The target was a bacterial type II toxin-antitoxin system mRNA interferase toxin of the RelE/StbE family.

Target sequence: MIYSVKFTHQAEEDIVRLDKPIAQHVSNKIDWLSQSIEYITPFPFGDKYKGKYKLRVGDWRVIYSFEHTTQIITVYAVRHRSEVYKI

Starting nanobody, numbered sequentially rather than by an antibody scheme: QVQLQESGGGLVQPGGSLRLSCAASGRIPNVLSGSWFRQAPGKEREFVAVARVVDGRTFYADSVQGRFTVSRDDAKNTVYLQMNSLKPEDTAVYYCAILEQLSPSGFTVYWGQGTQVTVSA

This is the structural model for those sequences.
């Protein structure tokens, strides 16, 4: 079952700022995530970002949460790995 | 095959105004936002302004806050940038971008070809 994806305002801004090849790669991985989330073990953040998960896309990280009941993935941010803990 | 084309650029004196338009060549059904970026020679492309569809909010870079106004015409899939009180520092190629959400997942960013804005005495 494919999950629906929603984006926060911050995620939308992050996405538009990405170089085009990176944005395409991120879009492809989010599409993969939406199809795969029921079958994988998501990578949680540590204590600082409890309830959120990271999806690795090269040097970039998609910060997201999900809810099985509604089948919605929410994307909160897309950040370079060097900036992930600055949030 | 949707393409974006900016128009309205040109040469203007400091303190002047320009209105940029960004038209799509076809329909873009699930727009999340329309935005403007700019790039001066030898510099990285920088964010200027964005209009979100979902909540109608607009956001601006600090350098243009209070001088520029971004808007969208949903019926025409057109994004506008009203630029007032222009400064030489605003000289750049201006690009529009439209963020489309693909149902049920993913997204596509469309970029325009750019329009030159030159502010000089």
């Amino acid at each position: 079952m494919i999950y629906s994806v929603k984006f926060t305002h911050q995620a939308e801004e992050d996405i538009v700022r990405l170089d085009k090849p990176i944005a395409q790669h991120v879009s492809n991985k989010i599409d993969w995530l939406s199809q795969s989330i029921e079958y994988i073990t998501p990578f949680p953040f540590g204590d600082k970002y409890k309830g959120k998960y990271k999806l690795r896309v090269g040097d970039w990280r998609v910060i997201y949460s999900f809810e099985h009941t509604t089948q919605i993935i929410t994307v909160y941010a897309v950040r370079h790995r060097s900036e992930v803990y600055k949030i | 095959q949707v393409q974006l084309q900016e128009s309205g650029g040109g040469l203007v004196q400091p303190g002047g105004s320009l209105r940029l338009s960004c038209a799509a060549s076809g329909r873009i059904p699930n727009v999340l936002s329309g935005s403007w970026f700019r790039q001066a020679p030898g510099k990285e492309r920088e964010f200027v302004a964005v209009a979100r569809v979902v909540d109608g909010r607009t956001f601006y870079a600090d350098s243009v806050q209070g001088r520029f106004t971004v808007s969208r015409d949903d019926a025409k899939n057109t994004v506008y940038l009203q630029m007032n009180s222009l400064k030489p520092e605003d000289t750049a190629v201006y690009y529009c971008a439209i963020l489309e959400q693909l149902s049920p997942s993913g997204f596509t960013v469309y970029w325009g070809q750019g329009t030159q804005v030159t502010v000089s005495a």

All structures and binding effects described here were predicted by computation, and none was measured in a lab.

The first step was R52F, in the nanobody's CDR2 loop, where the arginine lay against the target's H9 and formed a salt bridge with its E12. Modeling suggested that the substitution greatly loosened binding compared with the starting design, which remained the template, the best design so far. No reliable pose emerged. Phenylalanine has no charge to pair with a glutamate, so losing the salt bridge was a likely cause.

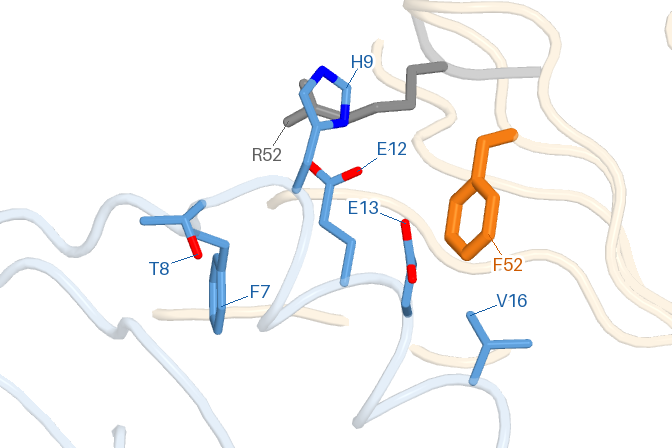
R52F near target residues F7, H9 and E12, with the old side chain in gray, the new one in orange and the target's residues in blue. Each close-up shows one of several predicted models, with close polar atoms joined by dashes; the discussion ignores those that don't recur across predictions.

Next came G106W in CDR3, at a glycine that only grazed the target's F7, S27 and I30. The substitution was predicted to reduce affinity. The nanobody could not be placed with confidence, but a broad, rigid indole ring may have been awkward to fit into this part of the loop.

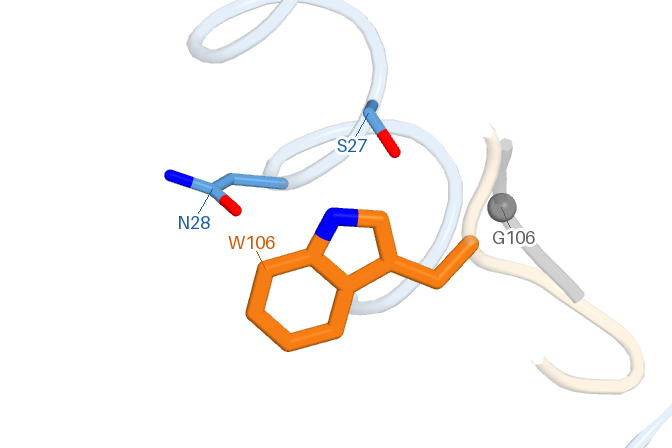
G106W beside the target's S27 and N28.

The third step paired L32F with R52K. In CDR1, L32 rested on the target's F7, while R52 engaged H9 and E12. The prediction was a worse binder, with no dependable pose. Lysine kept the positive charge but lacked arginine's reach and flat hydrogen-bonding group, and phenylalanine added bulk. Either could have been responsible.

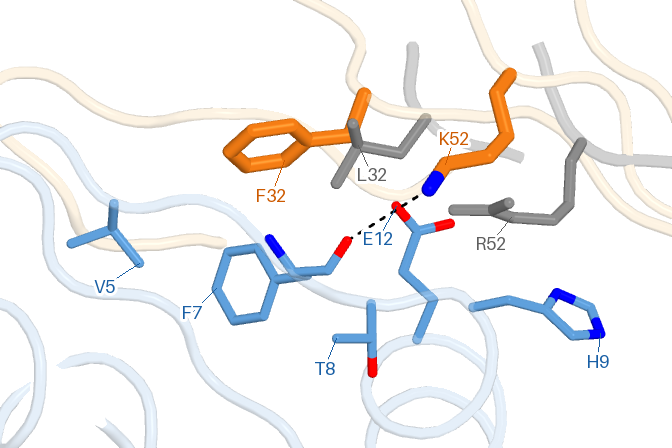
L32F and R52K with the target's V5, F7, H9 and E12.

R52Y was then combined with F107H. Besides the arginine facing H9 and E12, this changed a CDR3 phenylalanine that nestled among the target's F7, I15, A23, V26 and S27 and made a backbone hydrogen bond to S27. The model pointed to much looser binding and gave no trustworthy arrangement. Removing a salt bridge and putting a polar ring into a mostly hydrophobic pocket were both plausible costs, though this step could not separate them.

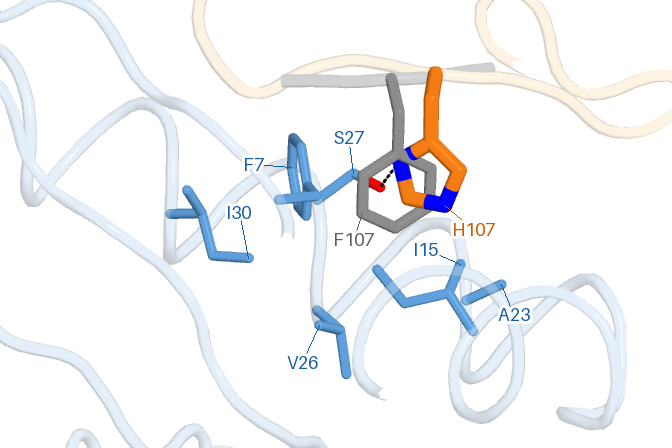
F107H among the target's F7, I15, A23, V26 and S27.

P104S replaced a CDR3 proline that leaned on the target's I2 and shared a backbone-to-backbone hydrogen bond with V5. It was computed to enhance affinity, and the design became the new template. The serine lost both contacts and merely brushed the target's D31, so the contacts did not explain the gain. Proline restricts the backbone, and removing it may have let the loop settle more comfortably.

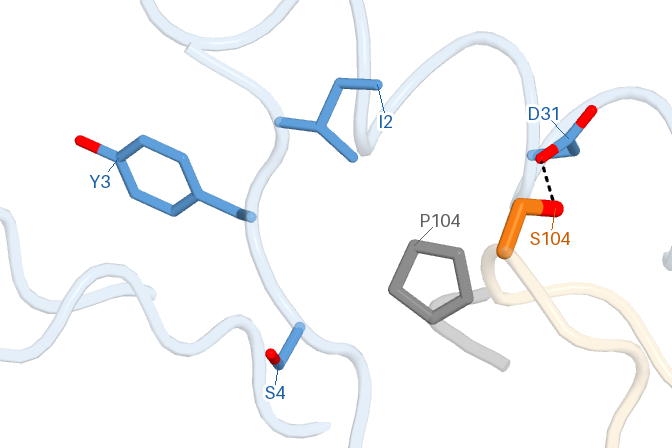
P104S with the target's I2, Y3, S4 and D31.

R52F was tried again on this template, where the arginine hydrogen-bonded to the backbone of the target's F7 as well as meeting H9 and E12. The result was a far worse predicted binder. F52 lay against H9 and E12, and the interface shifted around it. The nanobody's L32 reached E12, its L99 reached I15 and its D55 hydrogen-bonded to H9, while its F59 left H9 and its V109 left V16. The new contacts apparently could not replace arginine's polar interactions.

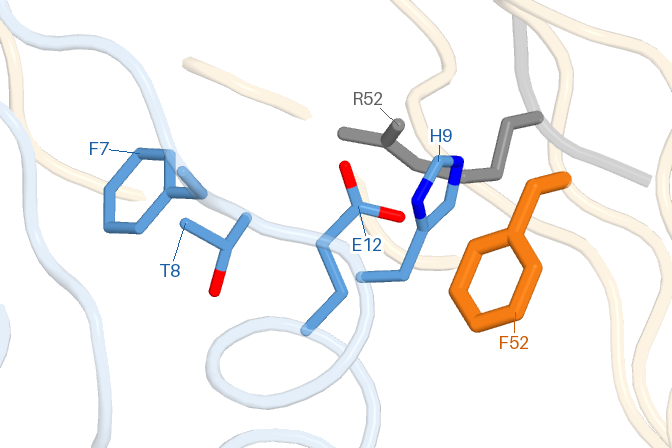
R52F beside the target's F7, T8, H9 and E12.

L32V and F107Y followed, altering the leucine on the target's F7 and the phenylalanine in the pocket lined by F7, I15 and V26. Modeling indicated that the pair sharply weakened binding, and it left the pose uncertain. Valine might have fallen short of F7, or tyrosine's hydroxyl might have been buried without a partner.

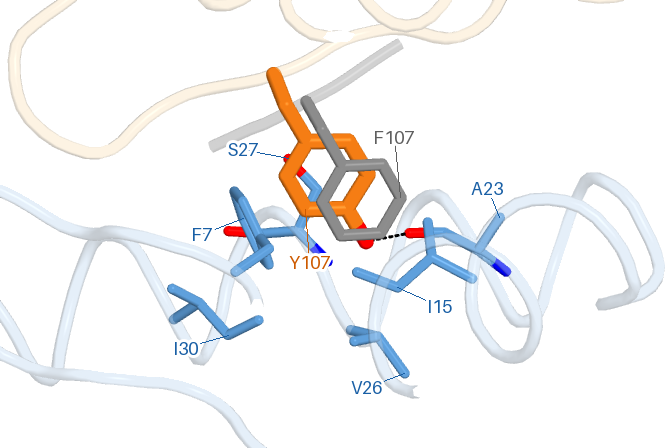
F107Y among the target's F7, I15, A23, V26 and S27.

S33T added a methyl group to a CDR1 serine that made only glancing contact with the target's E12. Predicted affinity rose, and S33T joined P104S in the template. The threonine sat snugly against E12, probably filling a little space beside the glutamate while keeping a hydroxyl suited to polar surroundings.

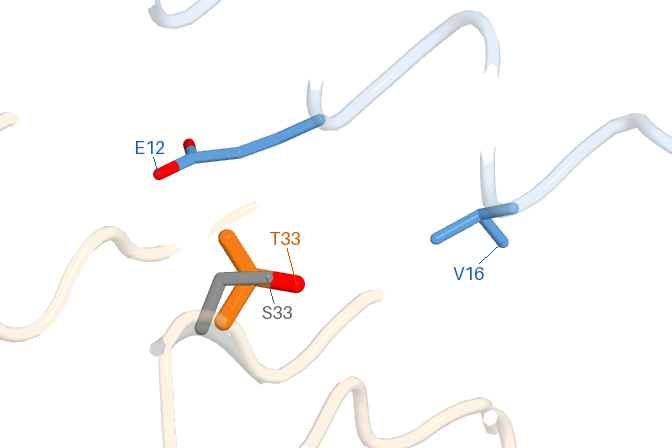
S33T near the target's E12 and V16.

F59Y put a hydroxyl on a CDR2 ring that rested against the target's H9. Binding was predicted to stay about the same, and the template kept F59. Tyrosine met H9 just as phenylalanine had, suggesting that the ring made the contact and the hydroxyl mattered little.

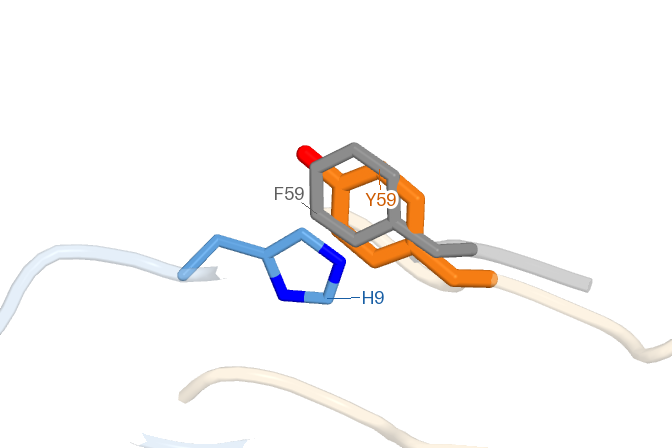
F59Y next to the target's H9.

The next step combined R52Y, at the arginine contacting the target's F7, H9 and E12, with V109H, at a CDR3 valine touching the target's V16. The calculation suggested a much looser complex and did not settle on a convincing pose. Losing R52 could have been enough, given the R52F results, so the effect of histidine beside the hydrophobic V16 remained unknown.

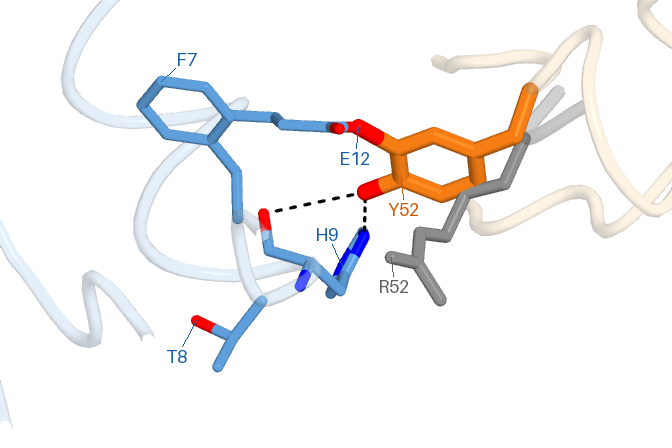
R52Y with the target's F7, T8, H9 and E12.

G106S gave a small polar side chain to the CDR3 glycine, which now skimmed the target's S27 and D31. The substitution lowered computed affinity. S106 only brushed S27. Nearby, the nanobody's S104 gained a backbone hydrogen bond with V5, and its S105 traded contact with V5 for hydrogen bonds to D31 and S34. These changes did not clearly explain the decline, though exposed hydrogen bonds often add little because they replace bonds to water.

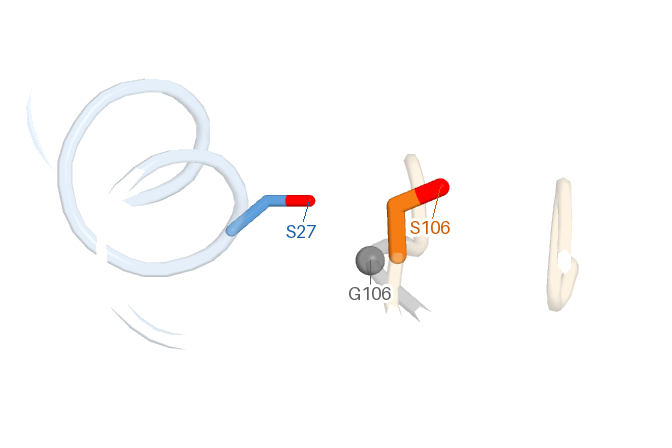
G106S beside the target's S27.

S104T enlarged a CDR3 serine that lay just within reach of the target's D31 and S34. The prediction was essentially no change in binding, so serine stayed. Threonine touched the same residues just as lightly, and its extra methyl seemed to find nothing to press against.

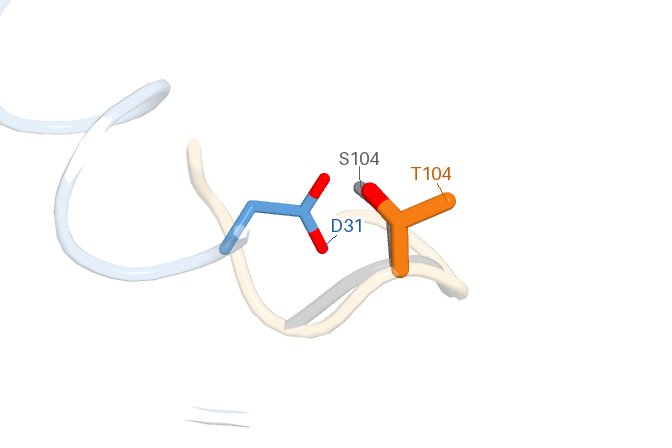
S104T near the target's D31.

F107W put a larger ring in place of the phenylalanine enclosed by the target's F7, I15, A23, V26 and S27. According to the model, this alone greatly loosened binding. There was no reliable structure to inspect, but a pocket closely matched to a phenyl ring might not have had room for an indole.

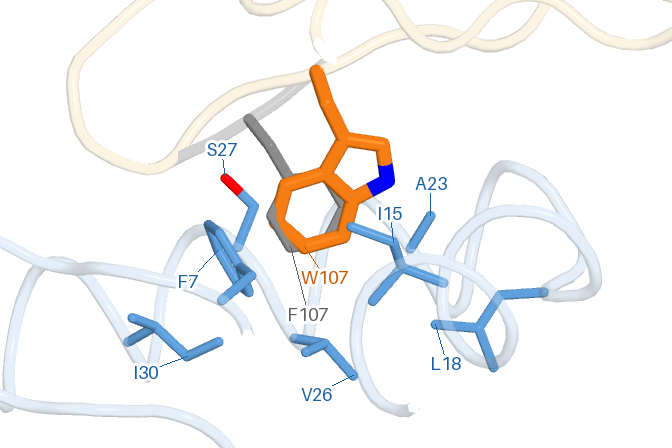
F107W among the target's F7, I15, L18, A23, V26 and S27.

R52T exchanged the long arginine, with its links to the target's F7 backbone, H9 and E12, for a short, neutral residue. Predicted affinity fell steeply. Threonine kept only a faint contact with H9, although the nanobody's S105 gained a hydrogen bond to D31. Since a small polar residue and an aromatic one had both fared badly, the position probably needed arginine's charge and reach.

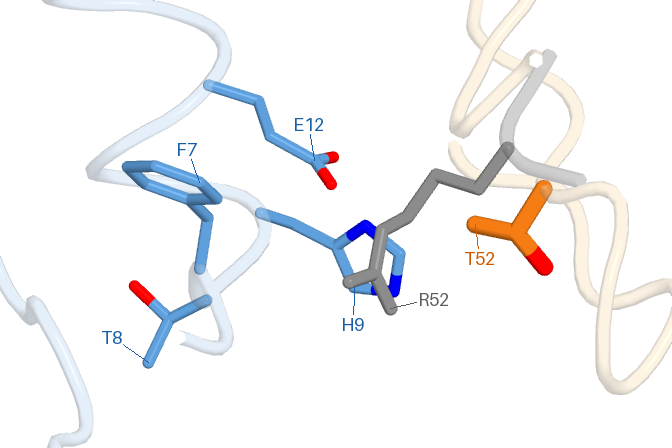
R52T with the target's F7, T8, H9 and E12.

F107I swapped the ring between the target's F7, I15, A23, V26 and S27 for a branched aliphatic side chain. This gave a far worse binder in the prediction, without a credible pose. Hydrophobicity alone seemed insufficient. Together with F107W, the result suggested a pocket selective for phenylalanine's size and flat shape.

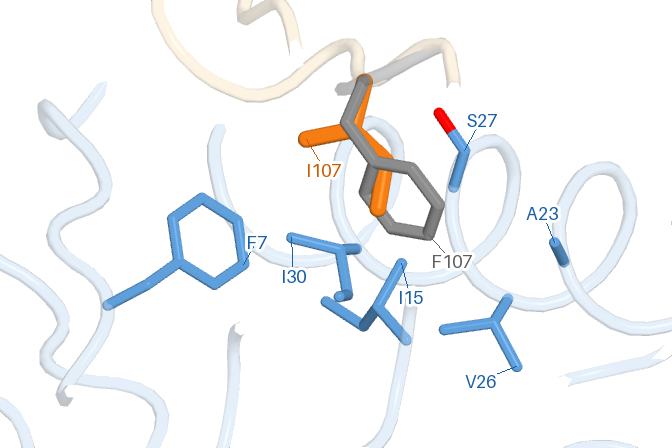
F107I among the target's F7, I15, A23, V26 and S27.

S104V introduced a nonpolar side chain where serine lightly touched the target's D31 and S34. The modeled complex suggested about the same binding, and the template again kept serine. Valine rested on the target's S4 and restored the backbone hydrogen bond with V5, while the nanobody's S105 bonded to D31. With serine, threonine and valine performing alike, the earlier gain here probably came from removing proline.

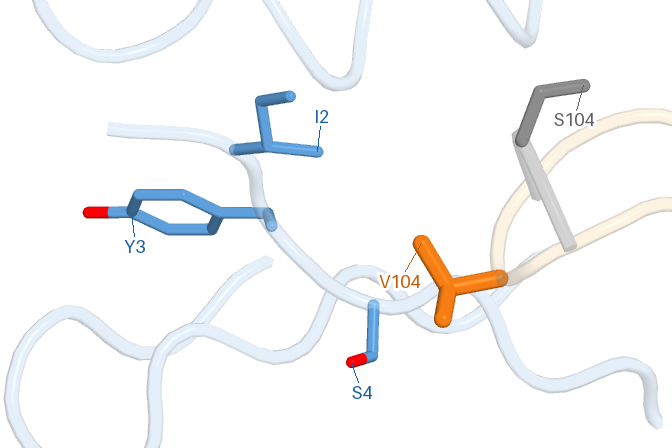
S104V near the target's I2, Y3 and S4, with the old binder laid onto the new pose.

T33E and G106L came together, changing the threonine against the target's E12 and the glycine at the edge of S27 and D31. The pair was computed to reduce affinity severely, and its placement was uncertain. A glutamate beside E12 could have repelled it or competed for the nanobody's R52. Leucine may also have suited its polar neighbors poorly, but neither substitution was tested alone.

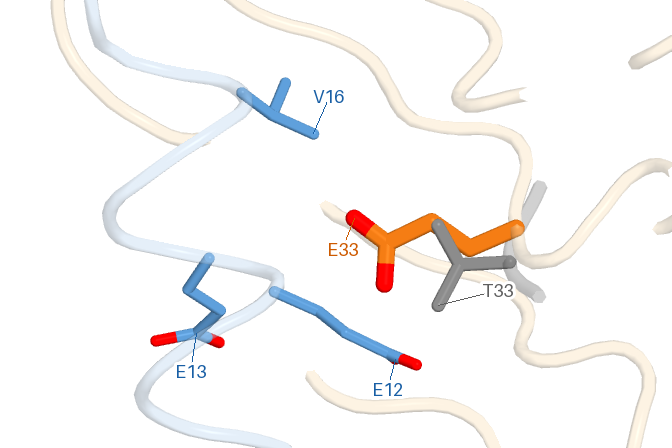
T33E near the target's E12, E13 and V16.

Q101M and G106R were then made together in CDR3. Q101 hydrogen-bonded to the backbone of the target's V5, while G106 scarcely reached S27 and D31. The prediction was a better binder, and both substitutions entered the template. M101 gave up the hydrogen bond and settled against F7. R106 hydrogen-bonded to N28 and lay along D31, forming a salt bridge with it. Between them, the nanobody's S104 gained contact with S4 and a backbone hydrogen bond with V5, and its S105 left V5 and bonded to D31.

Methionine plausibly suited the aromatic face of F7, and arginine offered D31 a complementary charge that tryptophan, serine and leucine could not. The gain could have come from either substitution or both.

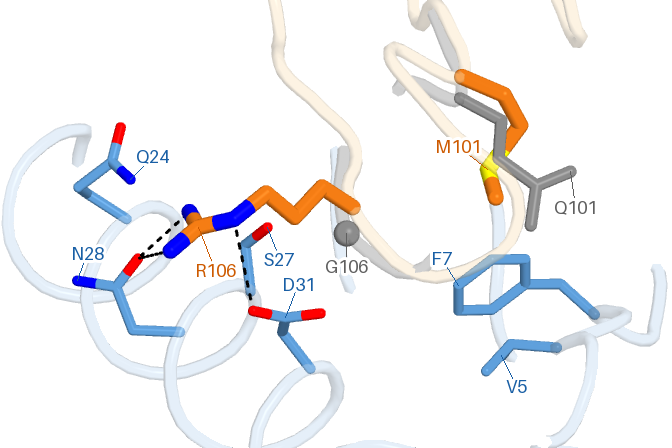
Q101M and G106R with the target's V5, F7, N28 and D31.

The best design overall carried S33T, Q101M, P104S and G106R. It was predicted to bind far better than the starting nanobody, and its interface was modeled with confidence.

Final sequence: QVQLQESGGGLVQPGGSLRLSCAASGRIPNVLTGSWFRQAPGKEREFVAVARVVDGRTFYADSVQGRFTVSRDDAKNTVYLQMNSLKPEDTAVYYCAILEMLSSSRFTVYWGQGTQVTVSA

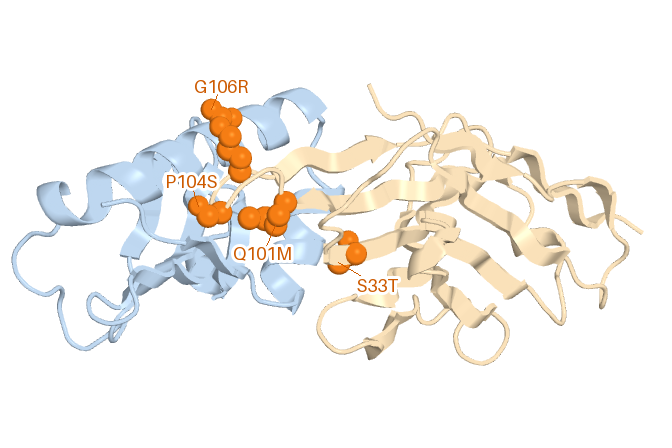
The whole final complex, with the target in pale blue, the binder in pale orange and the side chains that differ from the start as orange spheres.

For this target, the predictions most clearly favored keeping arginine at binder position 52, to lie on H9 and pair with E12, and phenylalanine at 107, to fill the pocket formed by F7, I15, A23, V26 and S27. Hydrophobic residues supported them: the binder's L32 met F7, and its L99, V109 and framework residues F37 and W111 gathered around V16, although none was tested on its own.

Elsewhere on the binder, the predictions favored threonine at 33 against E12, and the combination of methionine at 101 on F7 with arginine at 106 by N28 and D31. Position 59 accepted phenylalanine or tyrosine against H9, and position 104 preferred serine, threonine or valine to proline. The changes to avoid were neutral residues at 52, larger or non-aromatic replacements at 107, and tryptophan or serine at 106. Polar rings at 107, lysine at 52 and glutamate at 33 also looked unfavorable, but that evidence came only from paired substitutions.